The target was a thioredoxin domain-containing protein from Agaricomycotina, possibly a single domain of it.

Target sequence: MNSLNGPTSPKYTFLIFYSSVINGQMWCPDCRRVESTVKEAFDGPDKPKAIIHWVGDKATWRDPKNEARVQWKISNVPTILRIQNGKEVARLGNDNEIMDSKRFQAFLNP

Starting binder sequence: QTYRVELEPMVINGREYALVYIYDEEGELVALFMVYARDARRRAREKIRYYRENGLPPEDEQYIGEAVRRR

Computed backbone of the complex, before any changes:
């Protein structure tokens, strides 16, 4: 039984697709650009659940059979998906969309 | 070095995943990732073997899952 007395809270899970860390930093500069903004949105008590999916080094990411490309249809990093009830319901597909504060805020709290 | 693994099931788009949480002996979360549920224990063992052989990655790399918050 779910919580009997709570209203239905939309329980979003977010999937964050980032370039993997190579030599101490994410190899994609666009991922590095959004890192602090994304941390602020998800790091802390009461923040929505988010899981980072590392797409691999450059060679691994270029492979068209990369899991992120095949299973999640990711064509660019960074990309963030919003999942609700086990389904993708929205995405932001690049750093410019994530860094647009109105767009990002509407994505986090539709 | 002794690591503890917790698995949290998650179904997305009809596919069965698991969140894999790996904790060190002090109770600190050192890895959080999502894989197919059928691969979760193997992927956890591979990650732990890597940590035993190579040490934990740098702190900023270790907290890749900081965006996933405890309550």

Nothing here rests on binding measurements; the structures and effects are all predictions.

The first mutant, Val68Ala, was expected to help relative to the starting design. Binder Val68, in the second helix, had only grazed target Ala50. With alanine there, the binder settled into a different pose, and the residue lightly touched target Asp43 instead. Neither contact was substantial, so the gain may have come from the repositioning that a smaller side chain allowed. This mutant became the reference.

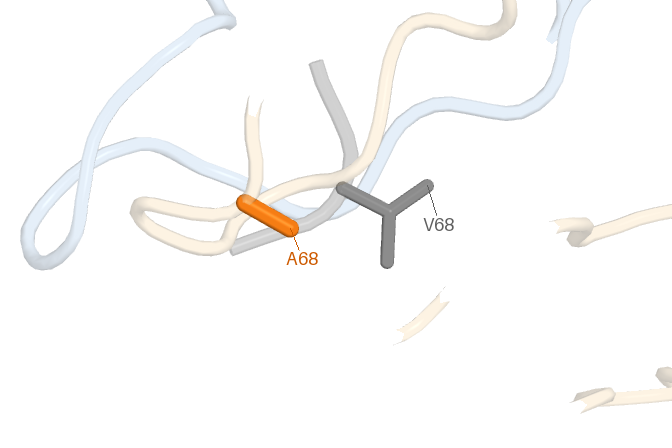
Val68Ala, with the old binder laid onto the new pose and no target residue near enough to draw; close-ups show old side chains in gray, new ones in orange and target residues in blue. These views use one predicted model apiece and draw its polar contacts as dashes; a bond that most other predictions lack is treated as absent in the text.

Met34Leu/Tyr51Ile/Glu61Ser/Ile64Ala was expected to help as well. In the binder's third strand, Leu34 lay against target Leu15 and Trp72, just as methionine had. Binder positions 51, in the first helix, and 61, in a loop, had no lasting contact before or after. In the second helix, Ile64 had skimmed target Phe42, Asp43, Gly44 and Ala50, whereas Ala64 formed a main-chain hydrogen bond with the backbone of Ala50. Binder Tyr63 gained packing against target Phe42, while binder Ile12 lost its packing on target Gly86. Removing a branched side chain may have let the helix backbone approach the target, although no edit was tested alone. All four were carried into the new reference.

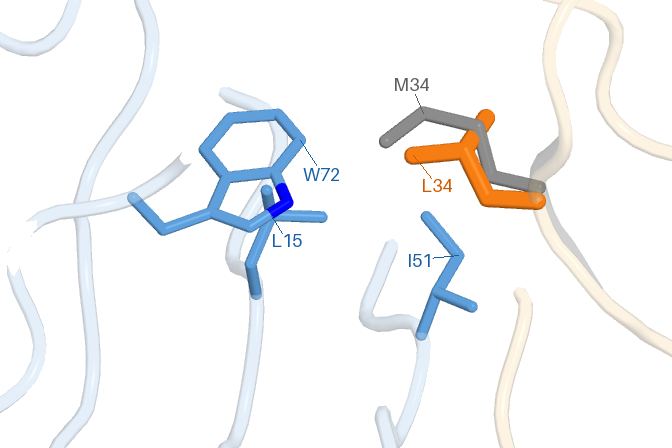
Met34Leu, shown with target Leu15, Ile51 and Trp72.

For Val11Leu/Ile12Val/Gln62Glu/Tyr63Met, the combined change was expected to hurt. The binder's first strand was little affected: position 11 still brushed target Gly86, and Val12 kept the contacts with target Trp72 and Ile83. In the loop, binder Tyr63 had nestled among target Ile16, Lys39, Phe42, Asp43, Ala50 and Ile52, but methionine reached only Val38 and Ile52. Binder position 62 traded packing on target Trp54 for a salt bridge with target Lys39. Elsewhere, binder Asn13 gained a hydrogen bond to the target Glu88 backbone and binder Arg43 paired with target Glu67, while binder Tyr36 lost its hydrogen bond to target Gln71. The new polar contacts plausibly failed to make up for losing a broad aromatic ring from a largely hydrophobic site. The reference was kept.

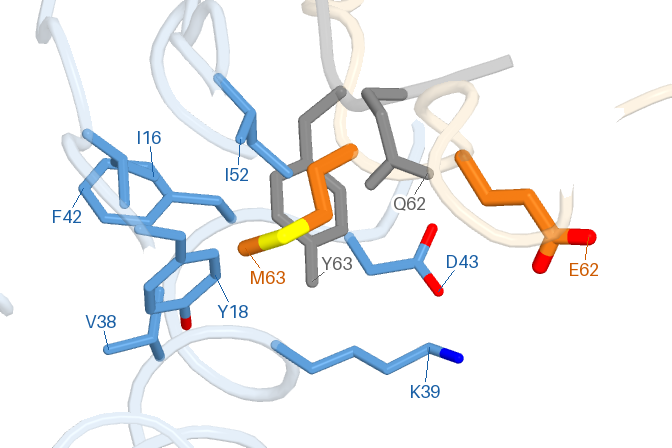
Tyr63Met and Gln62Glu, shown with target Ile16, Tyr18, Val38, Lys39, Phe42, Asp43 and Ile52.

Glu8Thr/Tyr21His/Leu34Gln/Ala67Ile was expected to hurt severely, and the mutant could not be placed reliably on the target. In the reference, binder Glu8 on the first strand formed a salt bridge with target Lys49, which threonine could not replace. Gln34 would have brought a polar amide to the hydrophobic surface of target Leu15 and Trp72. Binder Tyr21 and Ala67 had only marginal contacts, with target Lys49 and Pro45 respectively. The edits at positions 8 and 34 were therefore the likelier causes, and none of the four was retained.

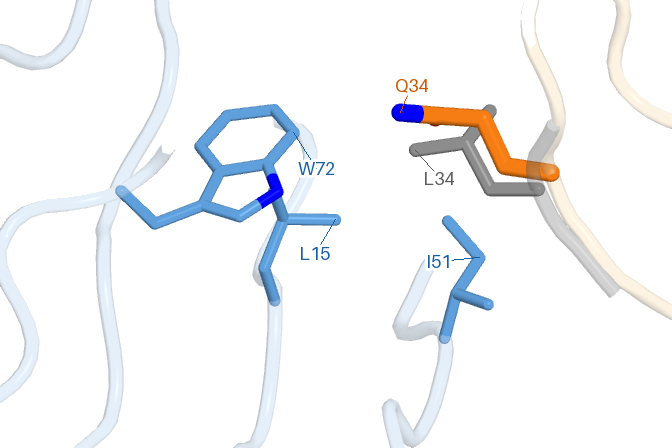
Leu34Gln, laid onto the reference pose, with target Leu15, Ile51 and Trp72.

With Met10Lys/Arg15Asn/Tyr17Phe/Leu19Ile, the edits were again expected to hurt greatly, leaving no dependable pose. Binder Met10 had rested on target Thr13. Along the binder's second strand, Arg15 and Tyr17 had hydrogen-bonded to target Gln71, Tyr17 had also lain against target Trp72, and Leu19 had met target Ile51. The edits introduced a charge at position 10, shortened position 15, removed the hydroxyl at 17 and moved the branch point at 19. Disturbing so much of the sheet's contact face at once may explain the result. The reference stood.

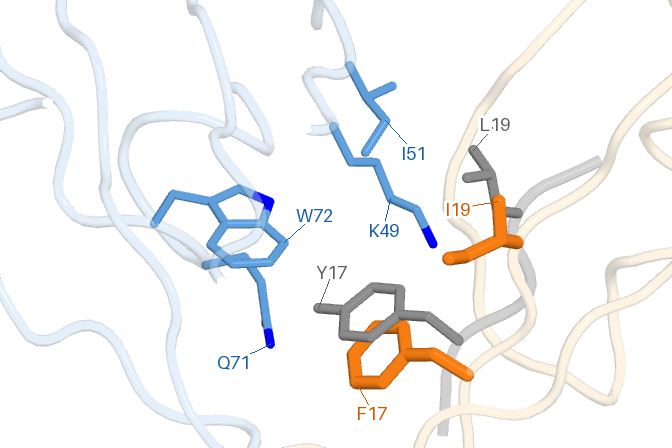
Tyr17Phe and Leu19Ile, laid onto the reference pose, with target Lys49, Ile51, Gln71 and Trp72.

The mutant Asp60Ser/Glu66Ala was expected to help. Binder position 60, in the loop, made no persistent contact in either form, and position 66, in the second helix, merely exchanged a glancing contact with target Gly44 for one with Ala50. The larger changes lay elsewhere. Binder Arg15 now bonded to the backbone of target Gln71, binder Arg43 formed a salt bridge with target Glu67, and binder Pro58 took over packing on target Val21 from binder Glu59. Binder Tyr36 lost its hydrogen bond to target Gln71. Removing acidic side chains may have eased repulsion near target Asp43 or let the loop settle differently, but the contacts established neither explanation. Both edits entered the reference.

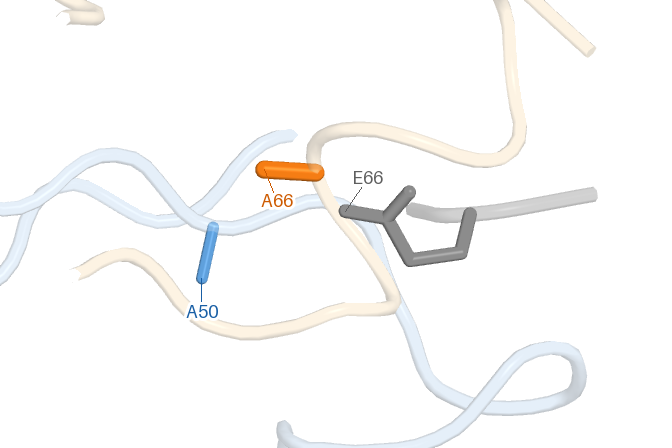
Glu66Ala, with the old binder laid onto the new pose, beside target Ala50.

Leu32Val/Glu59Trp/Ala68Leu/Arg69Tyr was expected to hurt by a wide margin. Binder Glu59 had tied the loop down, hydrogen-bonding to the backbone of target Val21, lying against target Trp54 and bonding to that residue through its own main chain. Tryptophan offered only packing on Val21. Binder Leu68 pressed on target Ala50 where alanine had just reached Pro45, and the pose moved. Binder position 32 lost a faint contact with target Ile52, and position 69 remained unengaged. The contacts that Arg15, Arg43 and Pro58 had gained in the reference all disappeared, although binder Tyr36 recovered its bond to target Gln71. Loss of the loop anchor and renewed bulk at position 68 were both plausible causes. The edits were discarded.

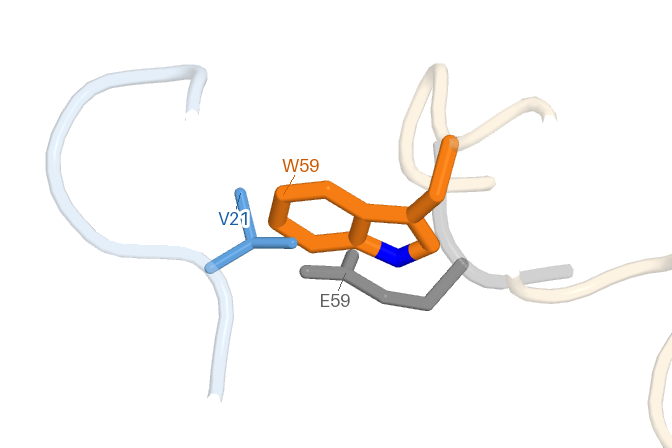
Glu59Trp, with the old binder laid onto the new pose, beside target Val21.

On its own, Glu59Gln was expected to hurt. Despite its similar size, glutamine held none of the glutamate's contacts with target Val21 and Trp54. Its neighbours loosened too: binder Pro58 left target Val21, and binder Gln62 lost its hydrogen bond to the target Ile52 backbone. The salt bridge from binder Arg43 also went, and new contacts from binder Tyr36 to target Gln71 and binder Arg69 to target Pro45 did not compensate. A carboxylate is a stronger acceptor for a backbone NH than a neutral amide, which may be why the loop depended on it. Glu59 stayed in the reference.

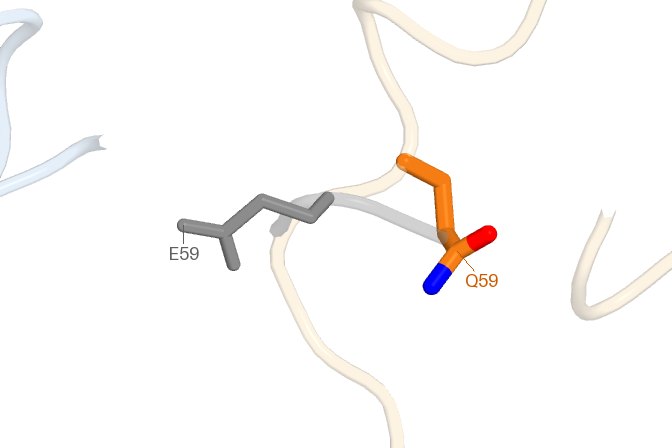
Glu59Gln, with the old binder laid onto the new pose and no target residue near enough to draw.

Val11Tyr/Asn13Gln/Tyr21Met/Arg43Gln was expected to hurt considerably. Binder position 11 still grazed target Gly86, and Gln13 preserved the main-chain hydrogen bond to that glycine. Binder Met21 lost the tyrosine's slight contact with target Lys49, while neutral Gln43, in the first helix, gave up the salt bridge with target Glu67. The hydrophobic packing also changed, as binder Ile12 left target Ile83 and binder Leu34 moved from target Leu15 to Ile51. Binder Arg15 switched from the backbone of target Gln71 to its side chain. The lost charge pair and altered packing may both have contributed, and the reference was unchanged.

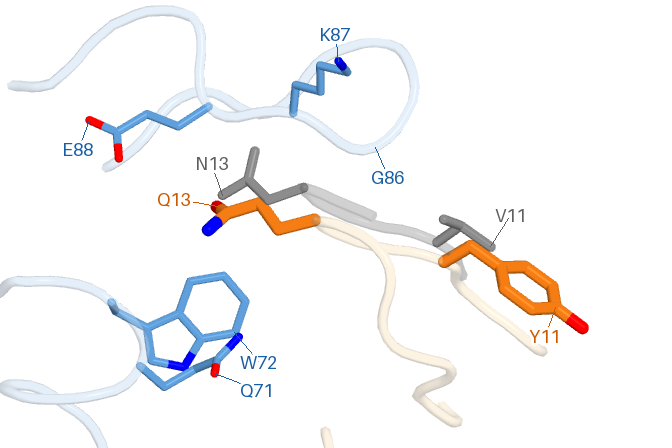
Asn13Gln and Val11Tyr, shown with target Gln71, Trp72, Gly86, Lys87 and Glu88.

The single edit Phe33Asn was expected to hurt, although neither residue at this third-strand position made sustained contact with the target. Binder Arg15 lost its bond to the target Gln71 backbone and binder Arg43 its salt bridge, while binder Tyr36 gained a bond to target Gln71. The effect was thus apparently indirect. Neighbouring side chains on a strand point to opposite faces, so Phe33 may have supported the binder's own fold behind Leu34. The phenylalanine was kept.

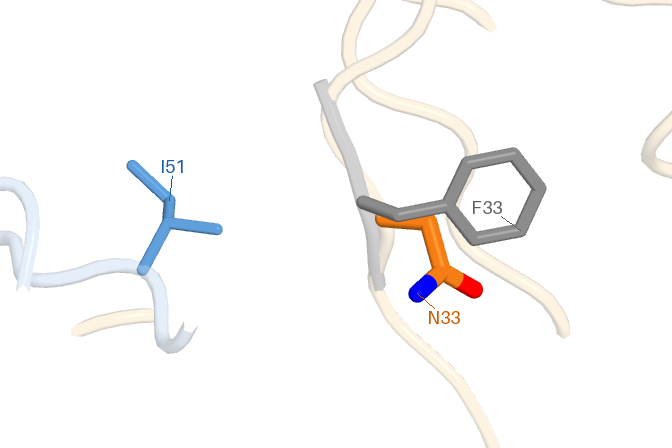
Phe33Asn, shown with target Ile51.

Together, Ile12Trp/Tyr17Thr/Glu59Gln/Tyr63Thr were expected to hurt badly, and no trustworthy pose emerged. Binder Tyr63 had packed among target Ile16, Val38, Lys39, Phe42, Asp43 and Ile52 and hydrogen-bonded to target Tyr18, a span far beyond a threonine. Binder Thr17 similarly lacked the ring that had met target Trp72 and the reach to bond with Gln71. Trp12 added bulk where binder Ile12 had fitted against target Trp72 and Ile83, and Glu59Gln had already been unfavorable alone. Both the sheet and the loop probably lost their hold. Nothing was carried forward.

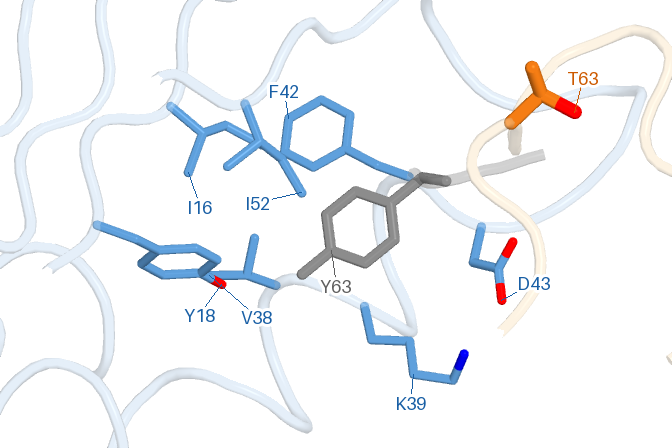
Tyr63Thr, laid onto the reference pose, with target Ile16, Tyr18, Val38, Lys39, Phe42, Asp43 and Ile52.

Leu34Met/Tyr36Leu/Gln62Arg/Ala64Ile was expected to hurt. Binder Met34 maintained the packing on target Leu15 and Trp72, but Leu36 no longer reached target Gln71, and Arg62 lost the glutamine's packing and hydrogen bond with target Ile52. Binder Ala64 had sat close to target Asp43 and Gly44, its main chain bonded to Asp43, whereas isoleucine only skimmed Phe42 and Asp43. This again suggested that a small residue let the helix approach. Binder Tyr17 and Arg43 also lost their polar contacts, and binder Arg15 moved to the side chain of target Gln71. The reference remained in place.

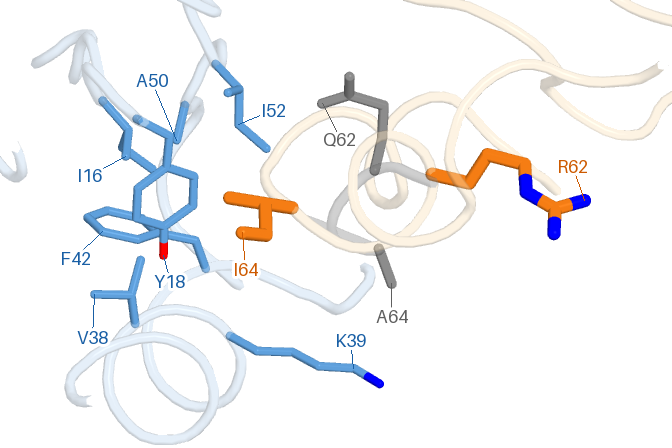
Ala64Ile and Gln62Arg, with the old binder laid onto the new pose, and target Ile16, Tyr18, Val38, Lys39, Phe42, Ala50 and Ile52.

Arg15Gln was expected to make little difference. Glutamine did not keep the arginine's hydrogen bond to the target Gln71 backbone. Binder Tyr17 also lost its bond to Gln71, and binder Met10 its packing on target Thr13. These contacts therefore seemed dispensable, perhaps because exposed hydrogen bonds compete with water. With no gain, the edit was not adopted.

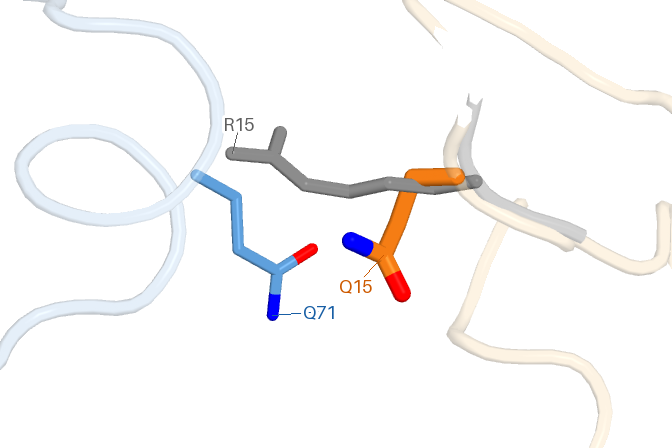
Arg15Gln, shown with target Gln71.

The combination Val11Asn/Asn13Tyr/Tyr17Thr/Arg69Tyr was expected to hurt heavily and gave no reliable placement. Binder Val11 had scarcely met target Gly86, and binder Arg69 had no regular partner. Binder Asn13 had bonded to target Gly86 through its main chain, and tyrosine may have suited that turn less well. Thr17 once more removed the ring lying against target Trp72, a plausible but unisolated cause. The reference was retained.

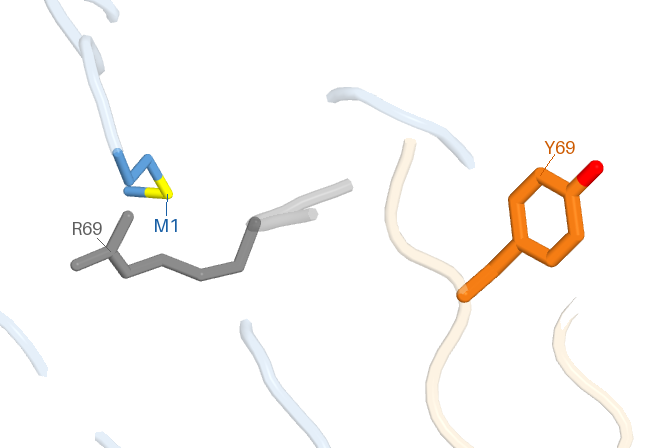
Arg69Tyr, laid onto the reference pose, with target Met1.

Tyr17Phe/Leu34Phe/Glu59Arg/Ala66Val was likewise expected to hurt greatly, with the pose left unresolved. Binder Phe17 lacked the hydroxyl that had bonded to target Gln71, and Phe34 may have crowded target Leu15 and Trp72, where leucine and methionine had both fitted. Binder Arg59 reversed the charge of the loop anchor at target Val21 and Trp54, while Val66 placed a helix-disfavoring branch where alanine had lightly touched target Ala50. Their separate effects were unknown, and all were dropped.

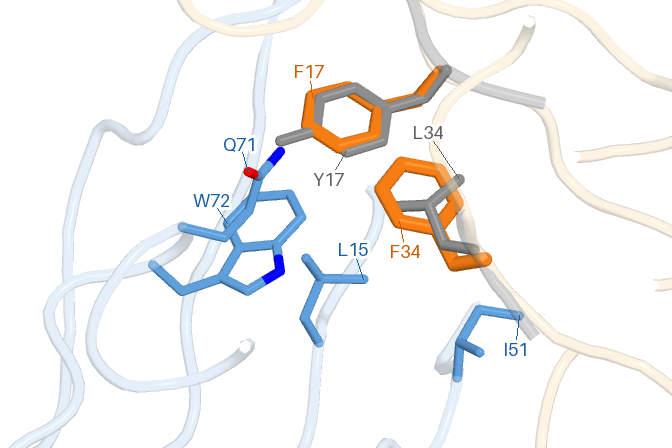
Leu34Phe and Tyr17Phe, shown with target Leu15, Ile51, Gln71 and Trp72.

Arg15Glu/Leu19Trp/Glu59Ala/Ala68Gly was expected to hurt sharply, and no credible pose was found. Binder Glu15 could not donate the hydrogen bond to the target Gln71 backbone, though that bond had seemed expendable. Trp19 may have been too large for the space binder Leu19 occupied against target Ile51. Binder Ala59 removed the anchoring carboxylate, and Gly68, near target Pro45, may have weakened the second helix. The reference was not replaced.

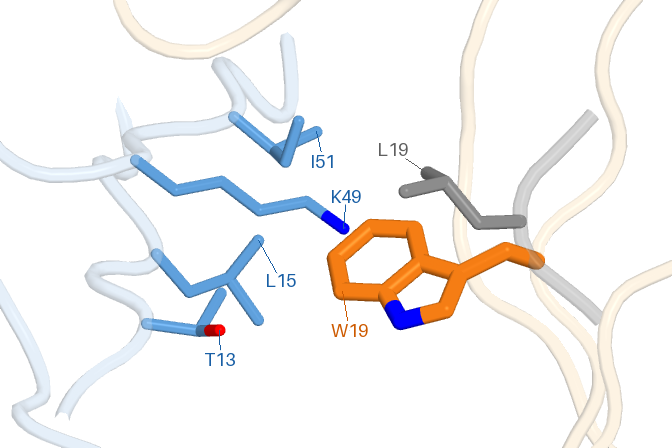
Leu19Trp, shown with target Thr13, Leu15, Lys49 and Ile51.

The best design overall was the reference established by Asp60Ser/Glu66Ala, which carried Met34Leu/Tyr51Ile/Asp60Ser/Glu61Ser/Ile64Ala/Glu66Ala/Val68Ala relative to the start. It was predicted to be far better than the starting binder, with a confidently modelled interface.

Final binder sequence: QTYRVELEPMVINGREYALVYIYDEEGELVALFLVYARDARRRAREKIRYIRENGLPPESSQYAGAAARRR

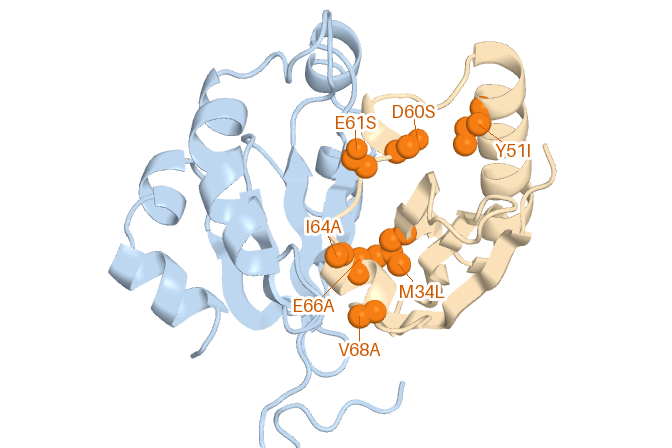
The whole final complex, with the target in pale blue, the binder in pale orange and the side chains that differ from the start as orange spheres.

The predictions favored a binder that held this target with both its sheet and its loop. On the sheet, they favored medium-sized hydrophobic side chains at binder positions 12, 19 and 34, against target Leu15, Ile51, Trp72 and Ile83, together with Tyr17 on target Trp72. Binder Glu8 and Arg43 supplied complementary charges for target Lys49 and Glu67. In the loop, the predictions favored a carboxylate at position 59 for the target Val21 backbone, Gln62 along target Ile52, and Tyr63 in the site around target Ile16, Tyr18 and Phe42. Alanines at binder positions 64, 66 and 68 accompanied a close approach of the second helix, with binder Gly65 bonding to the backbone of target Gly44.

The predictions disfavored neutralizing binder Glu59, shrinking Tyr17 or Tyr63, adding bulk to the second helix, placing polar or oversized residues in the sheet's hydrophobic contacts, and making Phe33 polar, whereas Arg15 tolerated glutamine. Only the preferences at binder positions 15, 33, 59 and 68 were tested by single edits; the rest were inferred from modelled contacts and combined edits.